User: The target is EpsE from Weissella.
Target sequence: MTQEPLVTVAVLSPNLEGYIGHSLKTVNKQTYRNMDIVILDDASTDDTLTEINHWVARDDRMRLIKNNKRRGVAAMRNRALKEISR
Starting antibody Fv: VH: QVQLVESGPEMRKPGESLKISCKTSGYSFKVYWIAWVRQLPGKGLQWMGIIFPYDSETRYHPSVQGHVTMSTDSSLTTAYLQWSSLKASDTGIYYCARFNLDDDEGNGFDSWGQGTLVTVSS VL: DIQLTQSPDSLAVSLGERATINCKSSQSLLYGNIPNRNLAWYQHKSGQPPKLLFFWASRRASGVSDRFSGSGSGTDFTLTIDNLQAEDVALYYCQHRSNGYFNFGQGTKLEIK

Folding the sequences together gives this model.
């Protein structure tokens, strides 16, 4: 256990090529280290998943949940809430 | 179907160079990290390193850092492992594997090549 | 640097009985209240590539028999094979991932008595 409380951060994505990598880099560099970073990808068709997989392999705090088909914003929010309450 | 097909068995002498290959198919090559894992005689599985085909970023196990080089060729959807100077202690079986990061479906090395036997002896 | 130590190094178990393989990590693999994210089990049969059995210590990979179970948390993890079959003869490895680096345990050889 760390000396800081665990903070869960959900990152919701479809089609954030060029942006998601920067967002994950920013999260990686946060001075607050005790984070659970859940990245939810709603069937991206661009390089979004490539950028996510680049980071998730290199940061133990990051984990990916991807949909094979687009589920929409409401479904993504509901899944995020489920993961935050874990 | 996801498939990784490795190059055939190799016989070499100490000091010689070698490059073995791992041809992939059935998925988007640039999206997934590819690892190399070896089994030396009388030893267990040892992770050697992992490479990201999109930008060639790598991680090497310290025991092989500087001794081997991993690379990829995206036009051939192929990963490579190479030595500039083999040692007898490199004799073993070398596997490539795809790293799947989907927490719902699998999080680990879910697809493997068949293995390449490398024999290094005088 | 996290080290994984398996026990026993080898075991022989009669057909139909239970095999138990342990894996101990040098540091806790808990991440806040989320256990065991980076602990996996692999089966390596002679003449075949390794096969993923479990990830997150206890989540069964596709195509893995109900006879297998993974459990444990923190530093102590267990792979259990119930109703042992001849086809289960293999080497078994635990593995962890940390920030893009991977390590296997030393392996456990399972044989039929």
């Amino acid at each position: 256990m760390t000396q800081e409380p665990l903070v869960t951060v959900a990152v919701l994505s479809p089609n954030l090529e060029g942006y998601i990598g920067h967002s994950l880099k920013t999260v990686n560099k946060q001075t607050y280290r005790n984070m659970d970073i859940v990245i939810l990808d709603d069937a991206s068709t661009d390089d979004t998943l490539t950028e996510i997989n680049h980071w998730v392999a290199r940061d133990d705090r990051m984990r990916l949940i991807k949909n094979n088909k687009r589920r929409g914003v409401a479904a993504m929010r509901n899944r995020a809430l489920k993961e935050i309450s874990r | 179907q996801v498939q990784l097909v490795e190059s055939g068995p190799e016989m070499r002498k100490p000091g010689e160079s070698l490059k073995i290959s791992c041809k992939t198919s059935g998925y988007s090559f640039k999206v997934y990290w590819i690892a190399w894992v070896r089994q030396l005689p009388g030893k267990g599985l040892q992770w050697m390193g992992i490479i990201f085909p999109y930008d060639s970023e790598t991680r090497y196990h310290p025991s092989v850092q500087g001794h081997v080089t991993m690379s990829t060729d995206s036009s051939l959807t192929t990963a490579y492992l190479q030595w500039s100077s083999l040692k007898a202690s490199d004799t073993g079986i070398y596997y490539c594997a795809r790293f799947n990061l989907d927490d719902d479906e699998g999080n680990g090395f879910d697809s493997w090549g068949q293995g390449t036997l490398v024999t290094v002896s005088s | 640097d996290i080290q994984l130590t398996q026990s026993p190094d080898s075991l022989a178990v009669s057909l139909g009985e239970r095999a138990t393989i342990n894996c101990k990590s040098s540091q806790s693999l808990l991440y806040g209240n989320i256990p065991n994210r980076n602990l996996a089990w692999y089966q390596h049969k002679s003449g075949q590539p390794p096969k993923l059995l479990f990830f997150w210590a206890s989540r069964r990979a596709s195509g893995v028999s109900d006879r297998f179970s993974g459990s444990g948390s923190g530093t102590d993890f267990t792979l259990t094979i119930d109703n042992l079959q001849a086809e289960d003869v293999a080497l078994y490895y635990c593995q962890h991932r940390s920030n893009g680096y991977f390590n296997f345990g030393q392996g456990t050889k399972l044989e039929i008595k």

Reply: All structures and binding effects here come from computational prediction, not laboratory measurement.

User: Numbering each chain sequentially, round one makes heavy-chain Asp102Glu with light-chain Tyr31Arg and Ser98Pro. The old residues contact target Lys66, Met35/Asp36/Arg61 and Asp60, respectively. Better binder or worse?

Reply: A worse binder, by prediction. Glu102 keeps the Lys66 salt bridge, but Pro98 loses the Asp60 hydrogen bond. Arg31 pairs with Asp60 while crowding Arg61 with like charge, which may hurt.

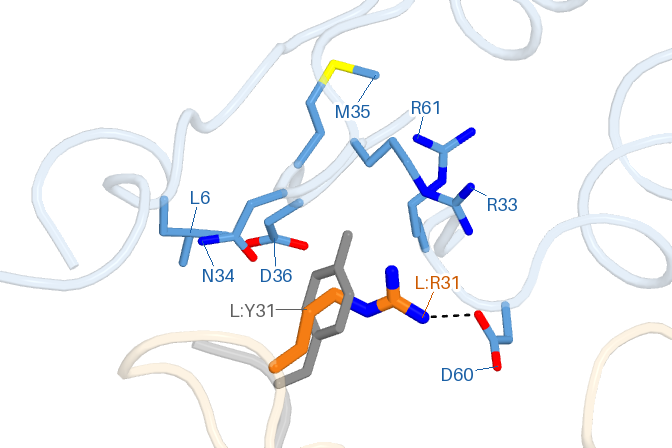
Light-chain Tyr31Arg near target Met35, Asp60 and Arg61, with the old side chain gray, the new orange and the target blue. The close-ups each come from a single predicted structure, whose polar contacts are dashed; the description keeps to bonds found in a majority of the models.

User: Heavy-chain Val31 touches target Leu49 and Asn53, Phe52 lies against Thr50, Asn53 and His54, and Glu57 bonds with His54 and Arg58. After Val31Ile, Phe52Leu and Glu57Tyr, does the antibody attach better?

Reply: No, it is predicted to attach far less well. No reliable pose emerges, so contacts cannot explain the loss.

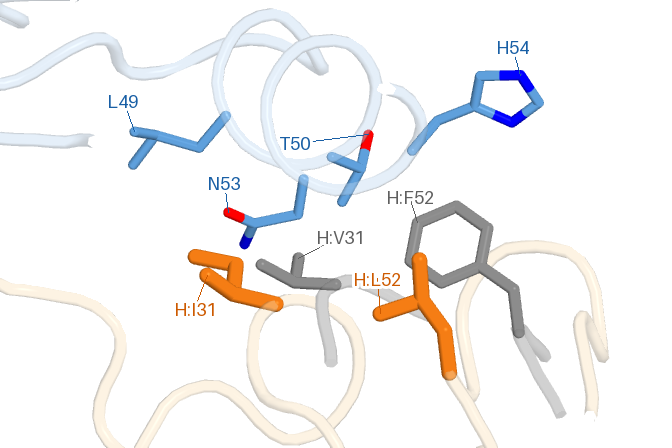
Heavy-chain Val31Ile and Phe52Leu beside target Leu49, Thr50, Asn53 and His54.

User: What is expected from heavy-chain Asp102Asn with light-chain Tyr31His and Asn38Arg? Asp102 pairs with target Lys66, Tyr31 hydrogen-bonds to Met35's backbone, and Asn38 grazes Asp60.

Reply: Probably improved binding, making this the incumbent. Asn102 hydrogen-bonds to Lys66's backbone, His31 keeps the Met35 bond, and Arg38 forms a salt bridge with Asp60. That charge pairing plausibly helps, though no substitution is isolated.

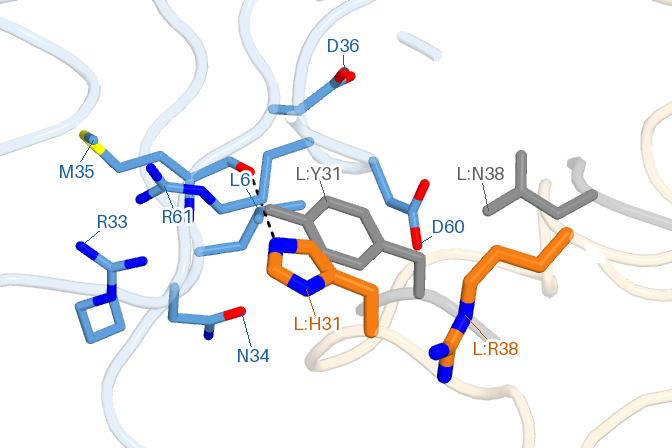
Light-chain Tyr31His and Asn38Arg near target Met35, Asp60 and Arg61.

User: Heavy-chain Asn102 now holds target Lys66, light-chain Gly32 skims Gln3 and Asn34, and light-chain Asn99 touches Arg58 and bonds to Asp60. Would Asn102Tyr, Gly32His and Asn99Tyr strengthen binding?

Reply: No, predicted binding weakens sharply. The complex cannot be placed confidently, leaving the cause unclear.

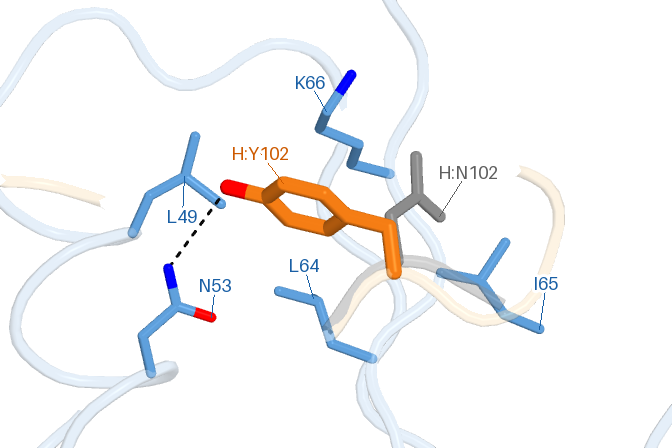
Heavy-chain Asn102Tyr near target Leu64, Ile65 and Lys66.

User: Heavy-chain Phe99 rests on target Ala57, and light-chain Ser98 now only brushes Asp60. Are Phe99Val and Ser98His together beneficial, detrimental or neutral?

Reply: Beneficial in the prediction, and both carry forward. Val99 makes no lasting contact, but His98 hydrogen-bonds to Asp60, and light-chain Arg38 reaches the backbones of target Asp60 and Met62. A firmer hold on this loop may explain it.

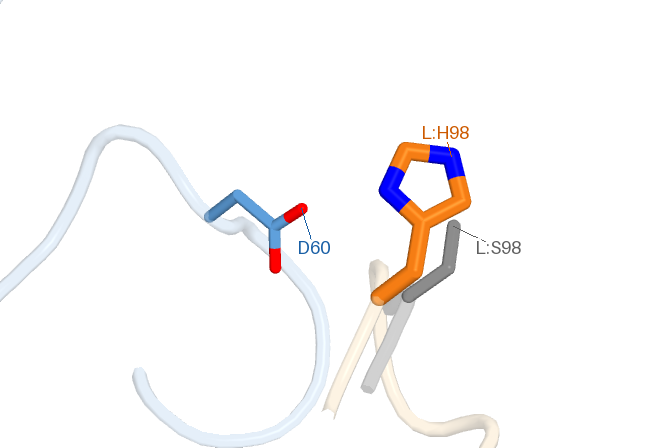
Light-chain Ser98His beside target Asp60.

User: Do heavy-chain Asn102Trp and light-chain His98Leu, replacing the partners of target Lys66 and Asp60, make a better or worse binder?

Reply: A much worse predicted binder. Trp102 contacts target Asn53, Leu64 and Lys66 but loses the Lys66 backbone bond, and Leu98 cannot hydrogen-bond to Asp60. The extra bulk apparently fails to replace those polar contacts.

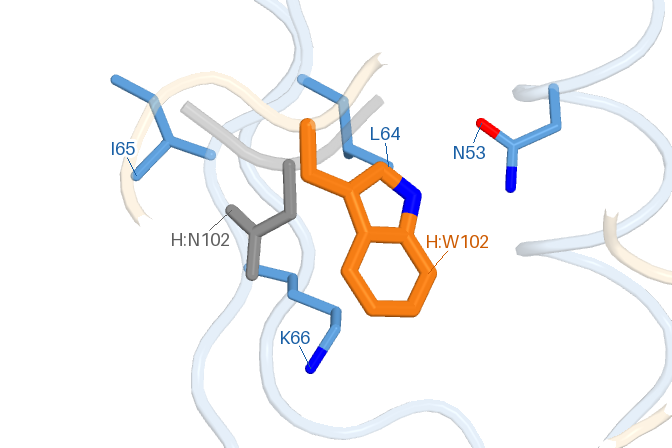
Heavy-chain Asn102Trp among target Asn53, Leu64 and Lys66.

User: Heavy-chain Leu101 sits against target Asn53, Val56 and Ala57, while light-chain Arg59 has no stable partner. Do Leu101Lys and Arg59Tyr improve attachment?

Reply: No, modelled attachment falls. Lys101 bonds to Val56's backbone but leaves Asn53 and Ala57, and Tyr59 finds no partner. This largely nonpolar patch probably suits leucine better than a charge.

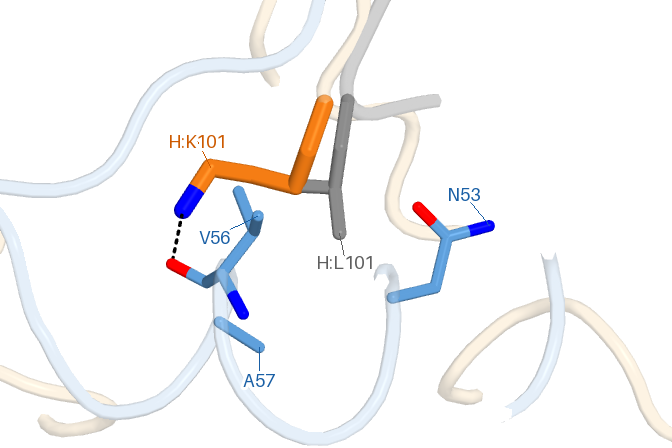
Heavy-chain Leu101Lys beside target Asn53, Val56 and Ala57.

User: What should heavy-chain Lys30Glu and Phe52Asn do? Lys30 pairs with target Asp47, and Phe52 covers Thr50, Asn53 and His54.

Reply: Binding probably diminishes greatly. Glu30 loses the salt bridge and Asn52 only grazes His54. Reversing a complementary charge and removing a broad ring could both loosen the hold on this helix.

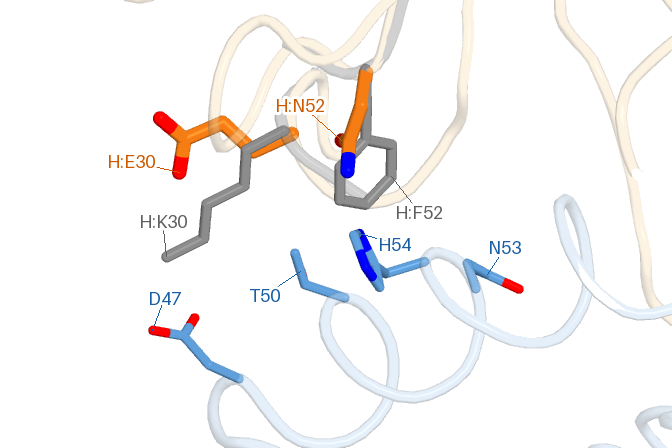
Heavy-chain Lys30Glu and Phe52Asn near target Asp47, Thr50 and His54.

User: Heavy-chain Asp103 bonds backbone to backbone with target Leu64, while heavy-chain Val99 and light-chain Pro35 lack steady contacts. Would Asp103Ile, Val99Leu and Pro35Leu give stronger binding?

Reply: Yes, it is predicted to strengthen, giving a new incumbent. Ile103 keeps the backbone bond and adds packing against target Arg63 and Ile65, while Leu99 brushes Ala57 and Leu35 stays free. Nonpolar cover for that strand is a plausible reason, though all three change together.

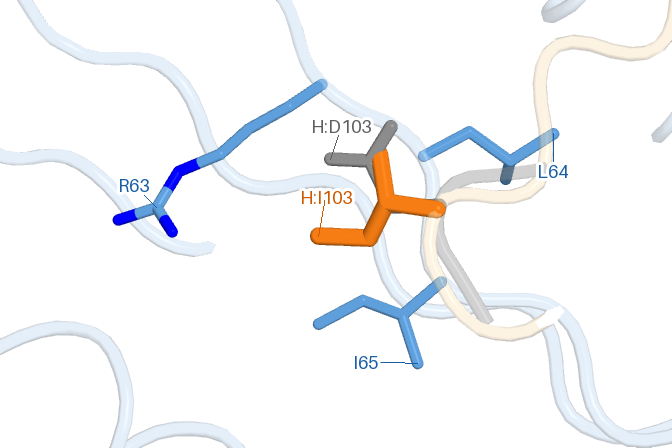
Heavy-chain Asp103Ile along target Arg63, Leu64 and Ile65.

User: Which label fits heavy-chain Phe52Ile, Tyr54Gly and Asp104Glu? Both rings lean on target Thr50, and Asp104 pairs with Arg79.

Reply: Strongly detrimental, as computed. Glu104 retains the salt bridge, but Ile52 merely skims target Ala57 and Gly54 loses contact. Stripping aromatic cover from the helix is the likelier cause.

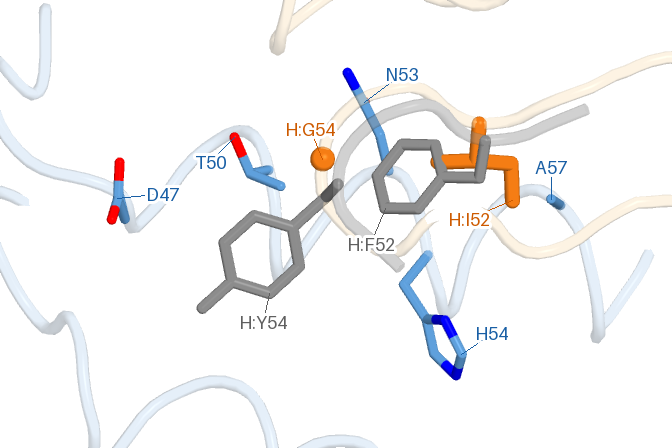
Heavy-chain Phe52Ile and Tyr54Gly near target Thr50, His54 and Ala57.

User: Light-chain His31 contacts target Met35 and Arg61, Ile34 has no steady partner, and Asn99 bonds to Asp60. Better or worse with His31Tyr, Ile34Tyr and Asn99Gln?

Reply: Neither; predicted binding is comparable, and the incumbent stays. Both tyrosines lie against Arg61, perhaps offsetting the lost Met35 bond, and Gln99 still holds Asp60 through its own backbone.

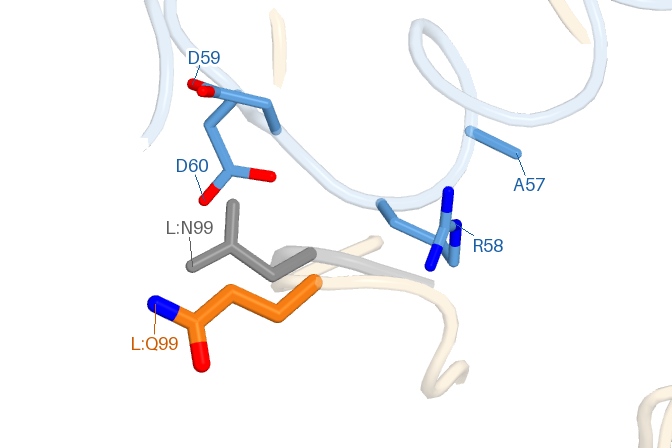
Light-chain Asn99Gln beside target Arg58, Asp59 and Asp60.

User: Heavy-chain Trp33 bonds to target Asn53's backbone and spans His54, Ala57 and Arg58. Light-chain Gly32 brushes Asn34, and His98 bonds to Asp60. Is attachment better after Trp33Ser, Gly32Ser and His98Leu?

Reply: No, it is expected to be far poorer. Neither serine holds the target, and Leu98 hardly reaches Asp60. Serine is presumably too small to replace the indole.

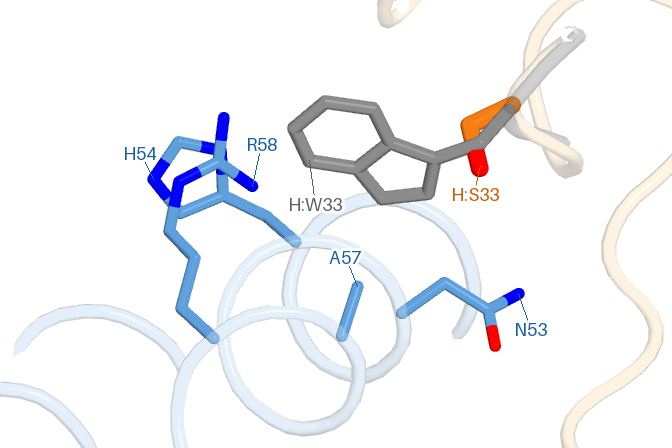
Heavy-chain Trp33Ser facing target Asn53, His54, Ala57 and Arg58.

User: What is the outlook for heavy-chain Asp104Tyr with light-chain Arg37Ser and Asn99Tyr? The old residues engage target Arg79, Asp36 and Asp60, respectively.

Reply: Probably diminished binding. Tyr104 reaches target Ile65 and Glu83, and Tyr99 lies over Asp59 and Asp60, but the salt bridges to Arg79 and Asp36 vanish, which may outweigh those gains.

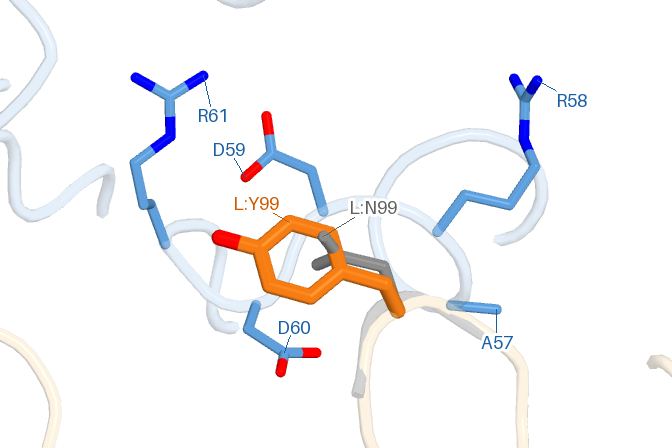
Light-chain Asn99Tyr beside target Asp59 and Asp60.

User: Heavy-chain Asn102 and Glu105 hydrogen-bond to target Lys66 and Asn68, and light-chain Gly32 lies near Asn34. Would Asn102Phe, Glu105Asn and Gly32Pro strengthen binding?

Reply: No, it weakens in the prediction. Phe102 rests on target Leu64 and Lys66, Asn105 disengages, and Pro32 grazes Gln3. Losing the Lys66 and Asn68 bonds may be responsible.

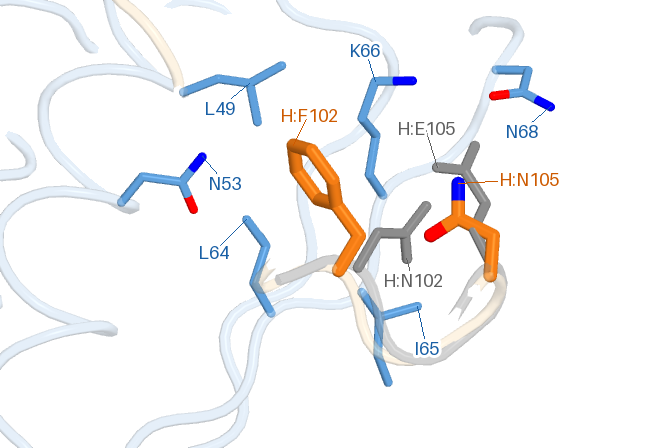
Heavy-chain Asn102Phe and Glu105Asn near target Leu64, Lys66 and Asn68.

User: How would you label heavy-chain Tyr32Gly, Phe52Tyr and Asp104Gly? Tyr32 lightly touches target Leu49, Asn53 and Lys66, Phe52 covers the helix around His54, and Asp104 pairs with Arg79.

Reply: Predicted to be very detrimental. Tyr52 keeps its packing and adds a bond to target Thr50's backbone, but both glycines lose contact. They seem likelier culprits, perhaps also by making their loops floppier.

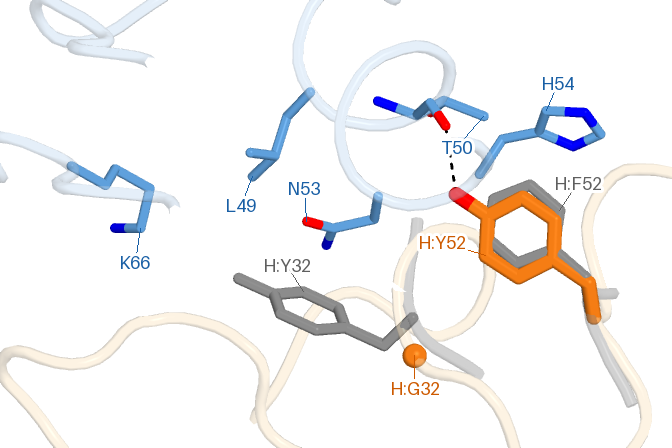
Heavy-chain Phe52Tyr and Tyr32Gly near target Leu49, Thr50, Asn53 and His54.

User: Do heavy-chain Tyr32Glu and Asp104Asn, at those same sites, plus light-chain Gly32Phe beside target Asn34, make a better binder?

Reply: A far worse one, by prediction. Asn104 hydrogen-bonds to target Arg79 and Lys66 without a charge pair, Phe32 meets Arg33 and Asn34, and Glu32 skims Asn53. Contacts with target Asp47, Leu49 and His54 disappear, suggesting that heavy-chain Tyr32 may support neighbouring residues.

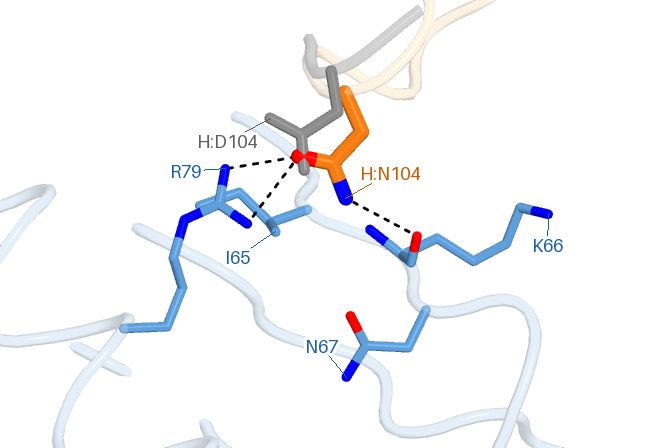
Heavy-chain Asp104Asn near target Lys66 and Arg79.

User: Heavy-chain Trp33 and Phe52 share target Asn53 and His54, and Asn102 holds Lys66. Do Trp33Gly, Phe52Tyr and Asn102Tyr improve attachment?

Reply: No, computed attachment drops steeply. Gly33 loses contact and Tyr52 shifts to target Ala57. Tyr102 spreads over Leu49, Leu64, Ile65 and Lys66 without the backbone bond. The missing tryptophan plausibly unsettles the helix site.

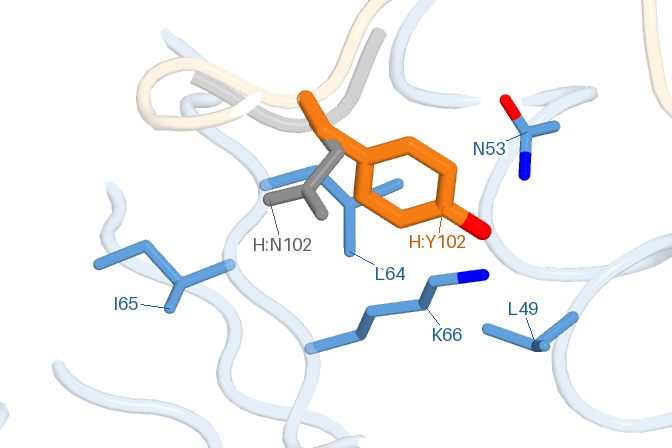
Heavy-chain Asn102Tyr beside target Leu49, Leu64, Ile65 and Lys66.

User: What is expected of heavy-chain Leu101Asp with light-chain Leu35Tyr and Arg97Gln? Leu101 covers target Asn53, Val56 and Ala57, Leu35 is free, and Arg97 brushes Val56, Ala57 and Asp60.

Reply: Probably diminished binding. Gln97 bonds to Ala57's backbone and Tyr35 stays free, but Asp101 retains only Val56. As with lysine, a charge seems ill suited here.

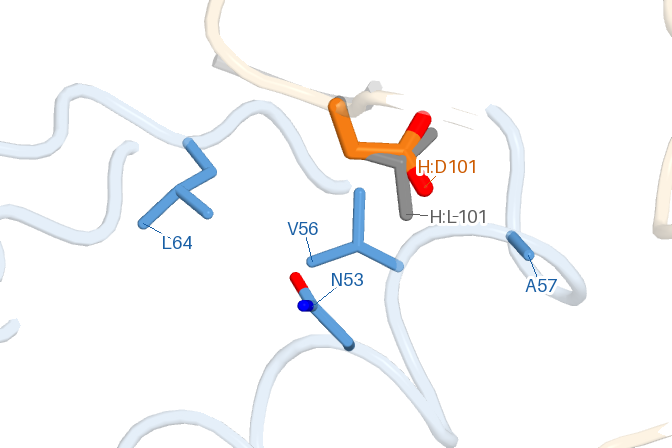
Heavy-chain Leu101Asp beside target Asn53, Val56 and Ala57.

User: Which design comes out best, and what does this target want?

Reply: The round-nine incumbent, predicted to bind far better than the start, with a confidently modelled interface. It carries heavy-chain Phe99Leu, Asp102Asn and Asp103Ile, and light-chain Tyr31His, Pro35Leu, Asn38Arg and Ser98His.

Final sequence: VH: QVQLVESGPEMRKPGESLKISCKTSGYSFKVYWIAWVRQLPGKGLQWMGIIFPYDSETRYHPSVQGHVTMSTDSSLTTAYLQWSSLKASDTGIYYCARLNLNIDEGNGFDSWGQGTLVTVSS VL: DIQLTQSPDSLAVSLGERATINCKSSQSLLHGNILNRRLAWYQHKSGQPPKLLFFWASRRASGVSDRFSGSGSGTDFTLTIDNLQAEDVALYYCQHRHNGYFNFGQGTKLEIK

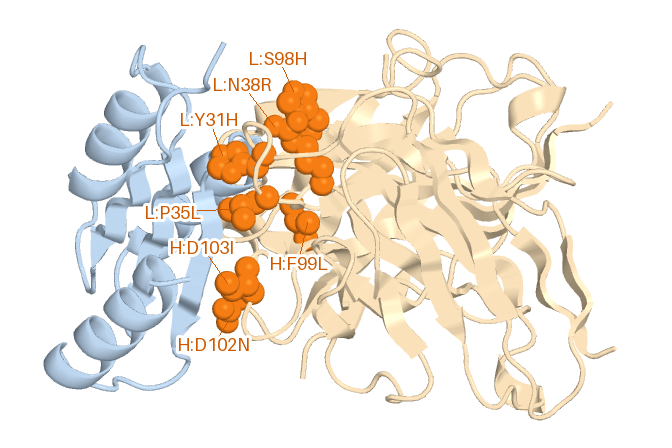
The final complex, with the target pale blue, the binder pale orange and changed side chains as orange spheres.

Substitutions come in groups, so individual preferences are inferences. On the target helix from Leu49 to Arg58, the predictions favor aromatic heavy-chain Trp33, Phe52 and Tyr54, with nonpolar Leu101. Along the target's Arg63 to Lys66 strand, they favor a small hydrogen-bonding residue at heavy-chain 102 and a branched nonpolar one at 103.

Target Asp60 appears to want a positive charge and a hydrogen-bond donor, supplied by light-chain Arg38 and His98. The predictions also favor keeping heavy-chain Lys30 against target Asp47, heavy-chain Asp104 against Arg79, and light-chain Arg37 against Asp36. They disfavor shrinking the heavy-chain aromatics, including Tyr32, placing a charge at heavy-chain 101 or a bulky ring at 102, and removing the hydrogen-bond donor at light-chain 98.